Substitutions in a nanobody designed against beta-hydroxyacyl-ACP dehydratase

The target is beta-hydroxyacyl-ACP dehydratase from Hyphomicrobiales: MNRTELLKLLPYGDAFLWIDRCFDIEPGRSIRAEMHYQSGHPILDAHFARGSKFVPGCLIVEQVCQAALALALSQTASKVTYLLGRVEARFEKMVPLSSTILCEVTIKPSATGVIVISGVSSVTGLGQIAKVKAVASPITGIAW

The starting nanobody, numbered sequentially rather than by an antibody scheme: EVQLVESGGGLVQAGGSLRLSCVASGINLADNIMAWYRQPPGNERDWVATIIDESTMYADSVKGRFTVSRDNAKNTLYLQMNSLEPEDTATYYCWDKDTSIWGQGTLVTVSS

Modelled complex:
């Protein structure tokens, strides 16, 4: 699933889509997603305070959550989105800009429609760089 | 007015094949997210397949047996169903995600 397809599926505009492609999609269970965090990007270049050029930790979390949303929405019969309720993240390595981050994301639905998100993020040559756990609740009535 | 009309259902023996059609009017299928759902007798609607541009996704129960496709010139969505099993017996619906419009459904009965 490429960026054009993701923009149709997800409620995000192009400037806030933190996924270049998704692959190895197992509906209702797991997905893989990649993003290249190019140096020169206005948001990424603005993140640093003292000249550091690293991928913001919050965007590593966002990439995992956007992949989970793509997985959840691919089989949902209603026009819903999800709001994050709880996020836990462990950042194990700093990721320099112009890196490609792969995340491997699983979801576990519950009887209430809440989904439990687990993600492991990695970079070729660095190995695992983060773990993310999140809980998200479905909402309706948002125009997108 | 947006309408989706399914056809191609019927009675088929196990191991057989059917091709379902969904003709759309009032929308352009090429740009929309389209899906197939099925409702087995006495059960709720289950997701079967989704198509977004060139990407396709399938439920585990139909993966490798069913293929979703579209013909943009005919504004028609297809579901090719191969190696049919009695568990595939259901009313099949096409669905347009962008408008949330359903078709009326077409019945598929797979006999053993």
């Amino acid at each position: 699933m490429n960026r054009t397809e993701l923009l149709k599926l997800l409620p995000y505009g192009d400037a806030f889509l933190w996924i270049d492609r998704c692959f190895d999609i197992e509906p209702g269970r797991s997905i893989r997603a990649e993003m290249h965090y190019q140096s020169g990007h206005p948001i990424l270049d603005a993140h640093f305070a003292r000249g550091s050029k690293f991928v913001p930790g919050c965007l590593i979390v966002e990439q995992v959550c956007q992949a989970a949303l793509a997985l959840a929405l691919s089989q949902t019969a209603s026009k819903v989105t999800y709001l994050l309720g709880r996020v836990e993240a462990r950042f194990e390595k700093m990721v320099p800009l112009s890196s490609t981050i792969l995340c491997e994301v699983t979801i576990k639905p519950s009887a209430t429609g809440v989904i439990v998100i687990s993600g492991v993020s990695s970079v070729t040559g660095l190995g695992q760089i983060a773990k993310v756990k999140a809980v998200a609740s479905p909402i309706t009535g948002i125009a997108w | 007015e947006v309408q989706l009309v399914e056809s191609g259902g019927g009675l088929v023996q196990a191991g057989g094949s059917l091709r379902l059609s969904c003709v759309a009017s009032g929308i352009n299928l090429a740009d929309n997210i389209m899906a197939w759902y099925r409702q087995p007798p006495g059960n709720e609607r289950d997701w079967v397949a989704t198509i977004i541009d060139e990407s396709t996704m399938y439920a585990d129960s139909v993966k490798g047996r069913f293929t979703v496709s579209r013909d943009n010139a005919k504004n028609t969505l297809y579901l090719q169903m191969n190696s049919l099993e009695p568990e595939d017996t259901a009313t099949y619906y096409c669905w347009d995600k962008d408008t949330s419009i359903w078709g009326q459904g077409t019945l598929v009965t797979v006999s053993s």

All structures and binding effects described here come from computed models of the complex, not from measurement.

The first candidate changes Y to K at position 58 of the nanobody, a CDR2 residue that only grazes target P27. Against the starting design, our initial reference, it is predicted to be neutral. The lysine is just as peripheral, and the reference stands.

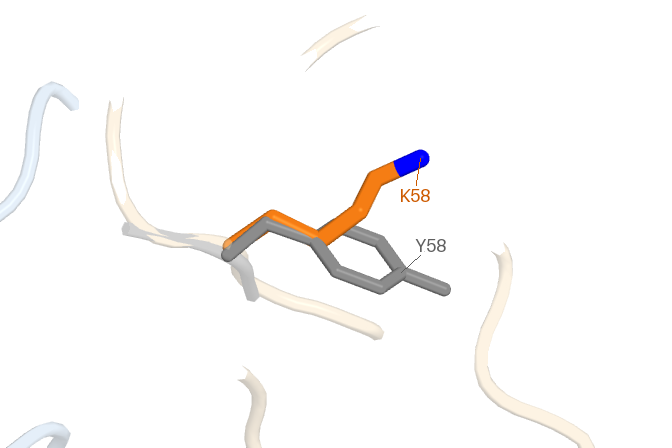
Y to K at position 58, with no target residue near enough to draw; close-ups show old side chains in gray, new ones in orange and target residues in blue. Each close-up shows one of several predicted models, with close polar atoms joined by dashes; the discussion ignores those that don't recur across predictions.

Next come I to L at position 52 and S to G at position 55, both in CDR2. I52 rests against target M1, E5, K8 and L9, while S55 hydrogen-bonds to target E5. The calculation strongly disfavors the pair and cannot place the nanobody reliably. Altered branching at 52 or the missing hydroxyl at 55 could be responsible.

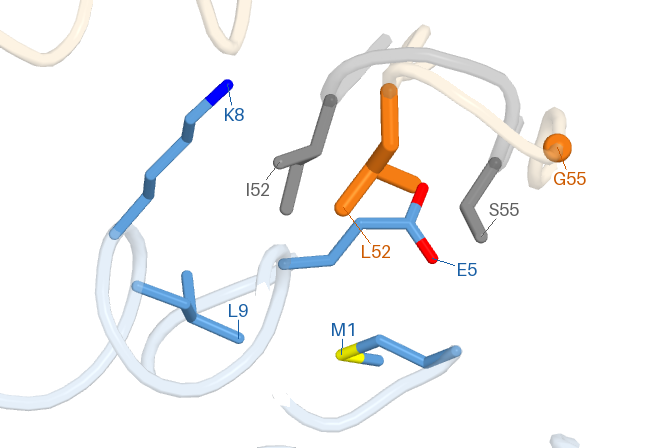
I to L at 52 and S to G at 55, with target M1, E5, K8 and L9.

Another candidate combines S to R at position 55, the partner of target E5, with S to F at position 100, a CDR3 residue that brushes target K79. It is predicted to destabilize the complex greatly, and no dependable binding mode emerges. Arginine might seem a natural match for glutamate, but either bulky replacement may simply not fit.

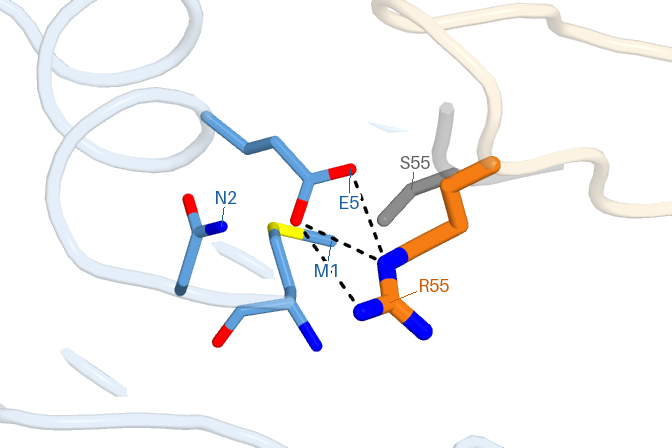
S to R at 55, with target M1, N2 and E5.

Now S to T at position 55 accompanies M to L at position 57, where methionine contacts target M1, I25 and S74. This candidate is favored by the calculation and becomes the reference, carrying both substitutions forward. T55 keeps serine's hydrogen bonds to target E5 and adds contact with M1, while L57 retains only I25. Threonine's extra methyl group plausibly adds packing without sacrificing the hydroxyl, though leucine may contribute too.

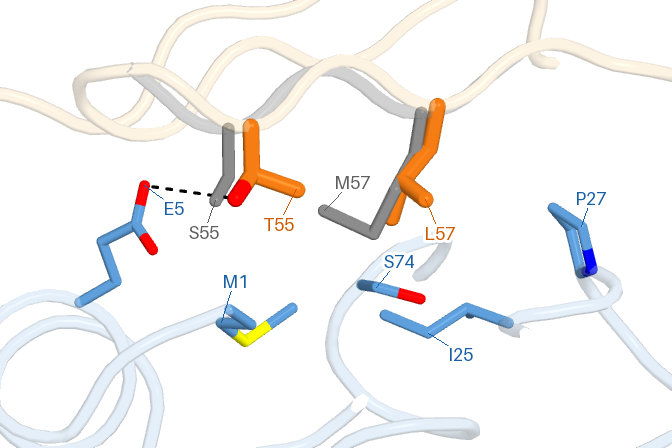
S to T at 55 and M to L at 57, with target M1, E5, I25, P27 and S74.

In CDR2, T to N at position 50 replaces a residue that hydrogen-bonds to the backbone of target S74. The predicted effect is deleterious, so threonine stays. Asparagine makes the same bond, and the contacts do not explain the loss.

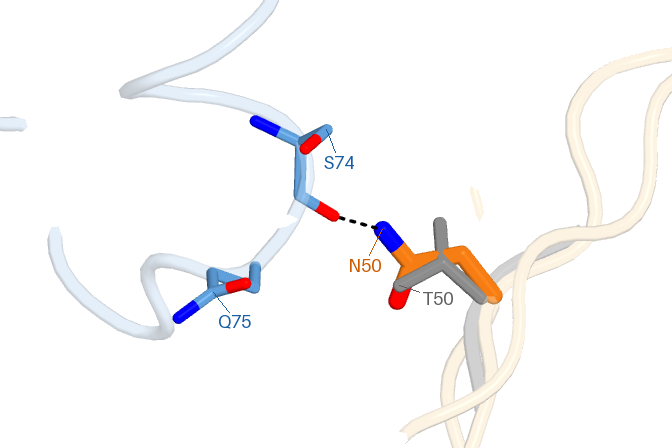
T to N at 50, with target S74 and Q75.

The following candidate has A to K at position 30, in CDR1 at the fringe of target K8, and L to I at position 57, which touches target I25. The calculation finds little difference, and neither is kept. K30 stays marginal and I57 adds contact with target P27, but nanobody Y37 loses its hydrogen bond to the backbone of target Q75. Gain and loss may cancel.

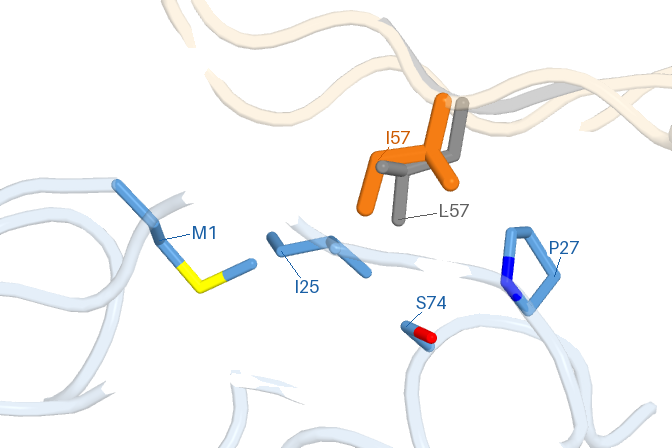
L to I at 57, with target M1, I25, P27 and S74.

Y to I at position 58 revisits the residue that skims target P27. It is predicted to be neutral, leaving the reference unchanged. Isoleucine hardly reaches P27 either, although nanobody W95 gains contact with target T76. With aromatic, charged and aliphatic residues all comparable, position 58 appears to matter little.

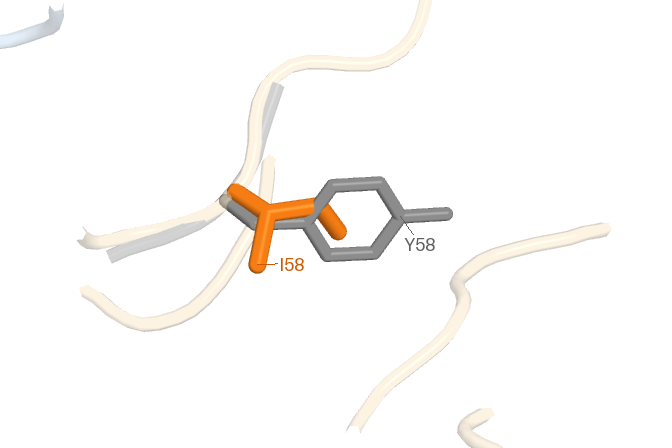
Y to I at 58, with no target residue near enough to draw.

D to S at position 31 and S to Q at position 100 alter residues in faint contact with target K8 and K79, respectively. The pair is neither favored nor disfavored, and is set aside. S31 forms a backbone hydrogen bond to target K8, Q100 meets target S78, and nanobody K63 gains a salt bridge with target E26. Nanobody D98, however, loses its backbone hydrogen bond to K79. New contacts need not add up to a predicted gain.

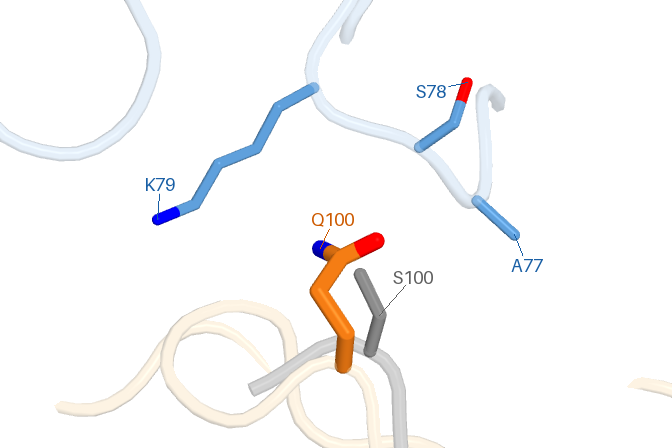
S to Q at 100, with target A77, S78 and K79.

I to A at position 52 is then paired with S to M at position 100. In the reference, I52 lies against target M1, E5 and L9, and S100 is at the edge of K79. The calculation disfavors this candidate, and it is dropped. A52 reaches only E5, while M100 touches target S78 and K79. Nanobody D31 and D53 gain backbone hydrogen bonds, but D53 loses packing against target K8 and D98 its bond to K79. Uncovering the hydrophobic M1 and L9 is a likely cost, though not an isolated one.

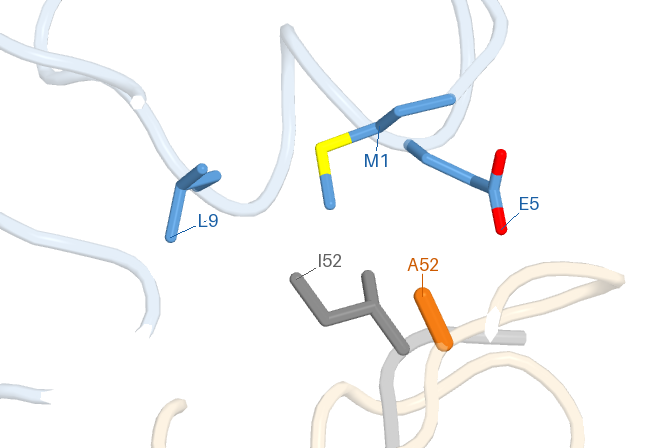
I to A at 52, with target M1, E5 and L9.

The next substitutions are N to T at position 28, which has no lasting target contact, and K to R at position 97, in CDR3. K97 lies loosely among target L9, L73, T76, S78, K79 and W144. Together they are predicted to stabilize the complex, and both enter the reference. T28 remains uninvolved, whereas R97 hydrogen-bonds to the backbone of target K8 and L9 and nestles against L9, K79 and W144. Arginine's longer reach and flat, donor-rich tip may outweigh the nearby positive charge of K79 and the loss of nanobody D98's bond to it. The substitution is not tested alone, however.

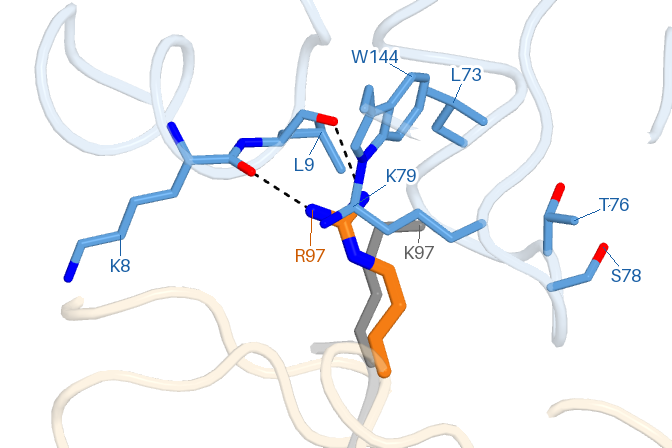
K to R at 97, with target K8, L9, L73, T76, S78, K79 and W144.

I to S at position 52 and L to W at position 57 replace the residues covering target M1, E5 and L9, and target I25, respectively. The prediction is strongly deleterious, with no trustworthy arrangement of the complex. Serine may leave a hydrophobic patch bare, and tryptophan may crowd its site.

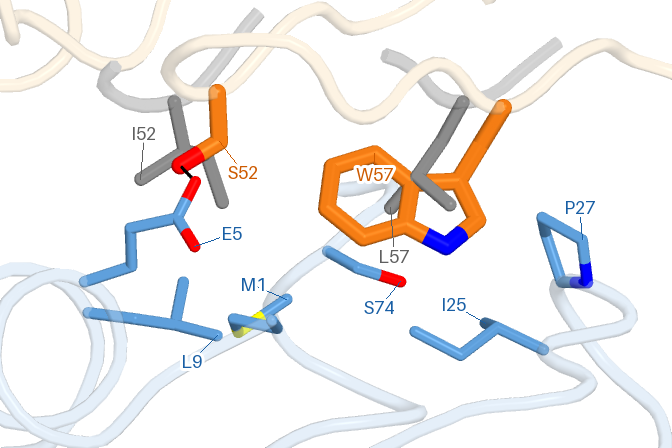
I to S at 52 and L to W at 57, with target M1, E5, L9, I25, P27 and S74.

A further candidate takes L to N at position 57, against target I25, and D to Y at position 98, now only lightly touching target K79. It is heavily disfavored, and the nanobody's placement becomes uncertain. A polar amide probably suits I25 poorly, but the large tyrosine could also be at fault.

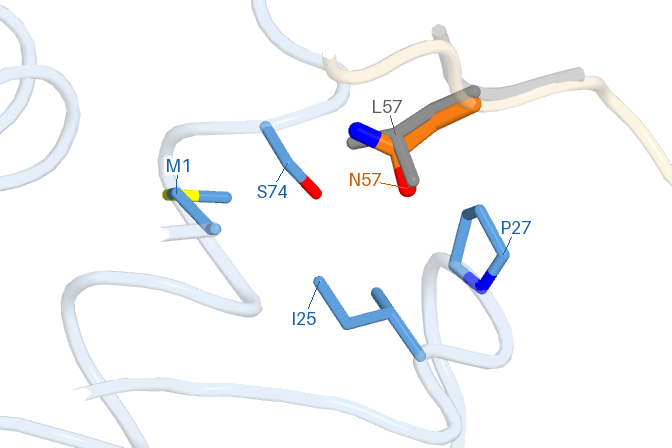
L to N at 57, with target M1, I25, P27 and S74.

D to A at position 53 comes with T to S at position 55. D53 forms a salt bridge with target K8 but also presses against the like-charged E5, and T55 touches target M1 while bonding to E5. The combination is predicted to destabilize the complex and is not kept. A53 contacts only E5, and S55 keeps its hydrogen bonds but loses M1. Although nanobody L57 picks up target S74, the smaller side chains probably cover too little surface.

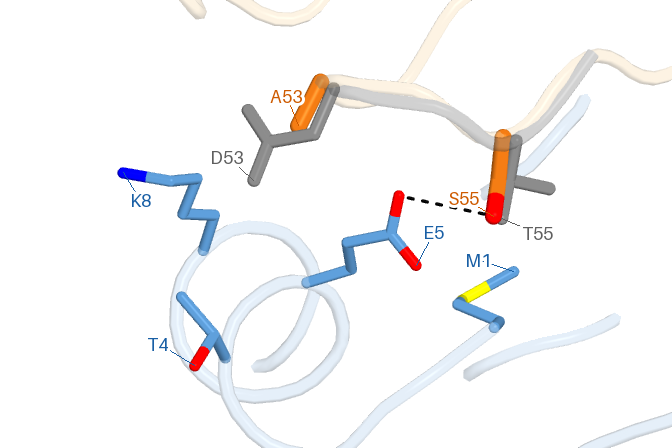
D to A at 53 and T to S at 55, with target M1, T4, E5 and K8.

D to L at position 53, on its own, replaces the same aspartate beside target E5 and K8. It is predicted to be beneficial and joins the reference. L53 lies across T4, E5 and K8 of the target helix, and nanobody D31 now leans on K8 too. Leucine probably removes repulsion from E5 while covering the nonpolar parts of these side chains. An exposed salt bridge can be worth less than good packing.

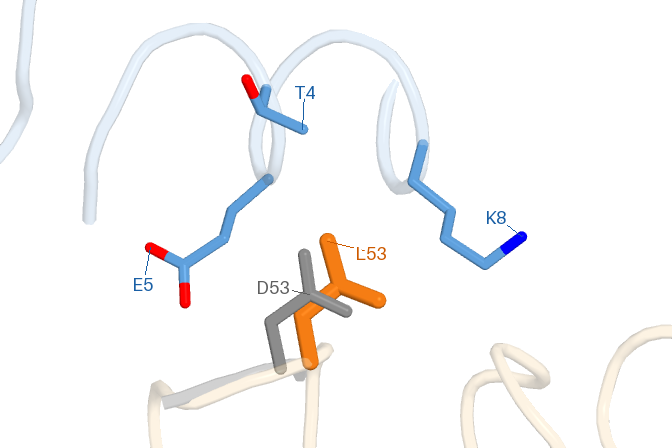
D to L at 53, with target T4, E5 and K8.

In CDR3, W to T at position 95 is combined with R to I at position 97. W95 rests on target A77 and S78, while R97 bonds to the backbone of target K8 and L9 and contacts K79 and W144. The calculation disfavors this candidate by a wide margin. T95 makes no persistent contact, and I97 shifts to A77 and S78 without arginine's hydrogen bonds. Nanobody I33 also loses target K8. A salt bridge from nanobody D98 to K79 and contact between L57 and target S74 apparently cannot compensate, so the reference holds.

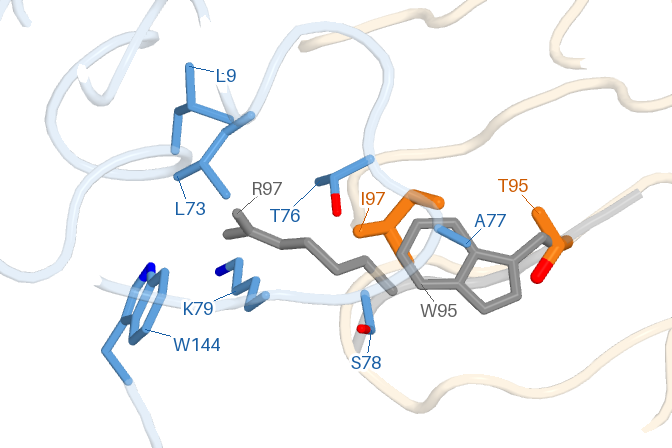
W to T at 95 and R to I at 97, with target L9, L73, T76, A77, S78, K79 and W144.

L to E at position 53 and R to A at position 97 replace the leucine on target T4, E5 and K8 and the arginine bonded to the target backbone. A large destabilization is predicted, with no reliable model of the complex. Glutamate would restore negative charge beside E5, and alanine cannot supply arginine's bonds, so either could contribute.

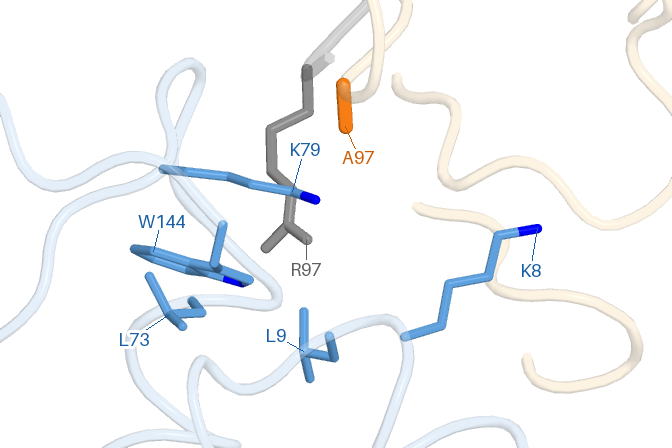
R to A at 97, with target K8, L9, L73, K79 and W144.

The best design overall carries T28, L53, T55, L57 and R97. It is strongly favored over the start, and its interface is predicted with confidence: EVQLVESGGGLVQAGGSLRLSCVASGITLADNIMAWYRQPPGNERDWVATIILETTLYADSVKGRFTVSRDNAKNTLYLQMNSLEPEDTATYYCWDRDTSIWGQGTLVTVSS

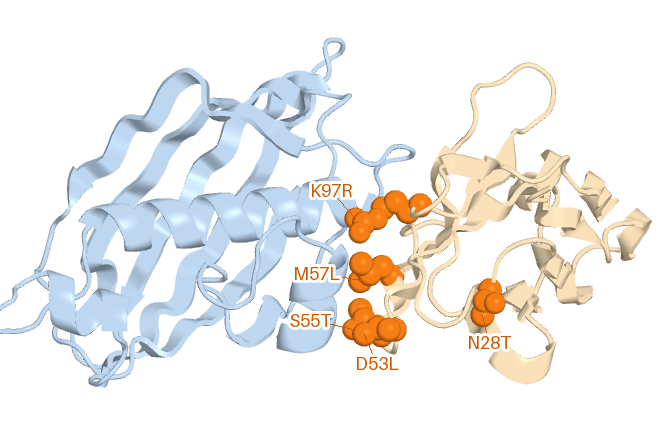
The final complex, with the target in pale blue, the nanobody in pale orange and side chains that differ from the start as orange spheres.

Against the target's N-terminal stretch, from M1 to L9, the predictions favor hydrophobic cover with well-placed hydrogen bonds. That means isoleucine at nanobody position 52, leucine at 53, and threonine at 55 to bond with E5 while touching M1. They also favor an aliphatic residue at 57 against target I25, and threonine over asparagine at 50. In CDR3 they favor arginine at 97, reaching the backbone of target K8 and L9, alongside tryptophan at 95 on A77 and S78. Nanobody I33 and the framework aromatics Y37, W47 and W102 also carry the modelled interface, but are never varied.

Positions 30, 31 and 58 appear tolerant of the replacements tried. The predictions argue against negative charge beside target E5, shrinking the side chains at 52, 53, 95 or 97, giving up the hydroxyl at 55, and placing a polar or very bulky residue at 57. Most of these cautions rest on paired substitutions, so the blame on any one position remains an inference.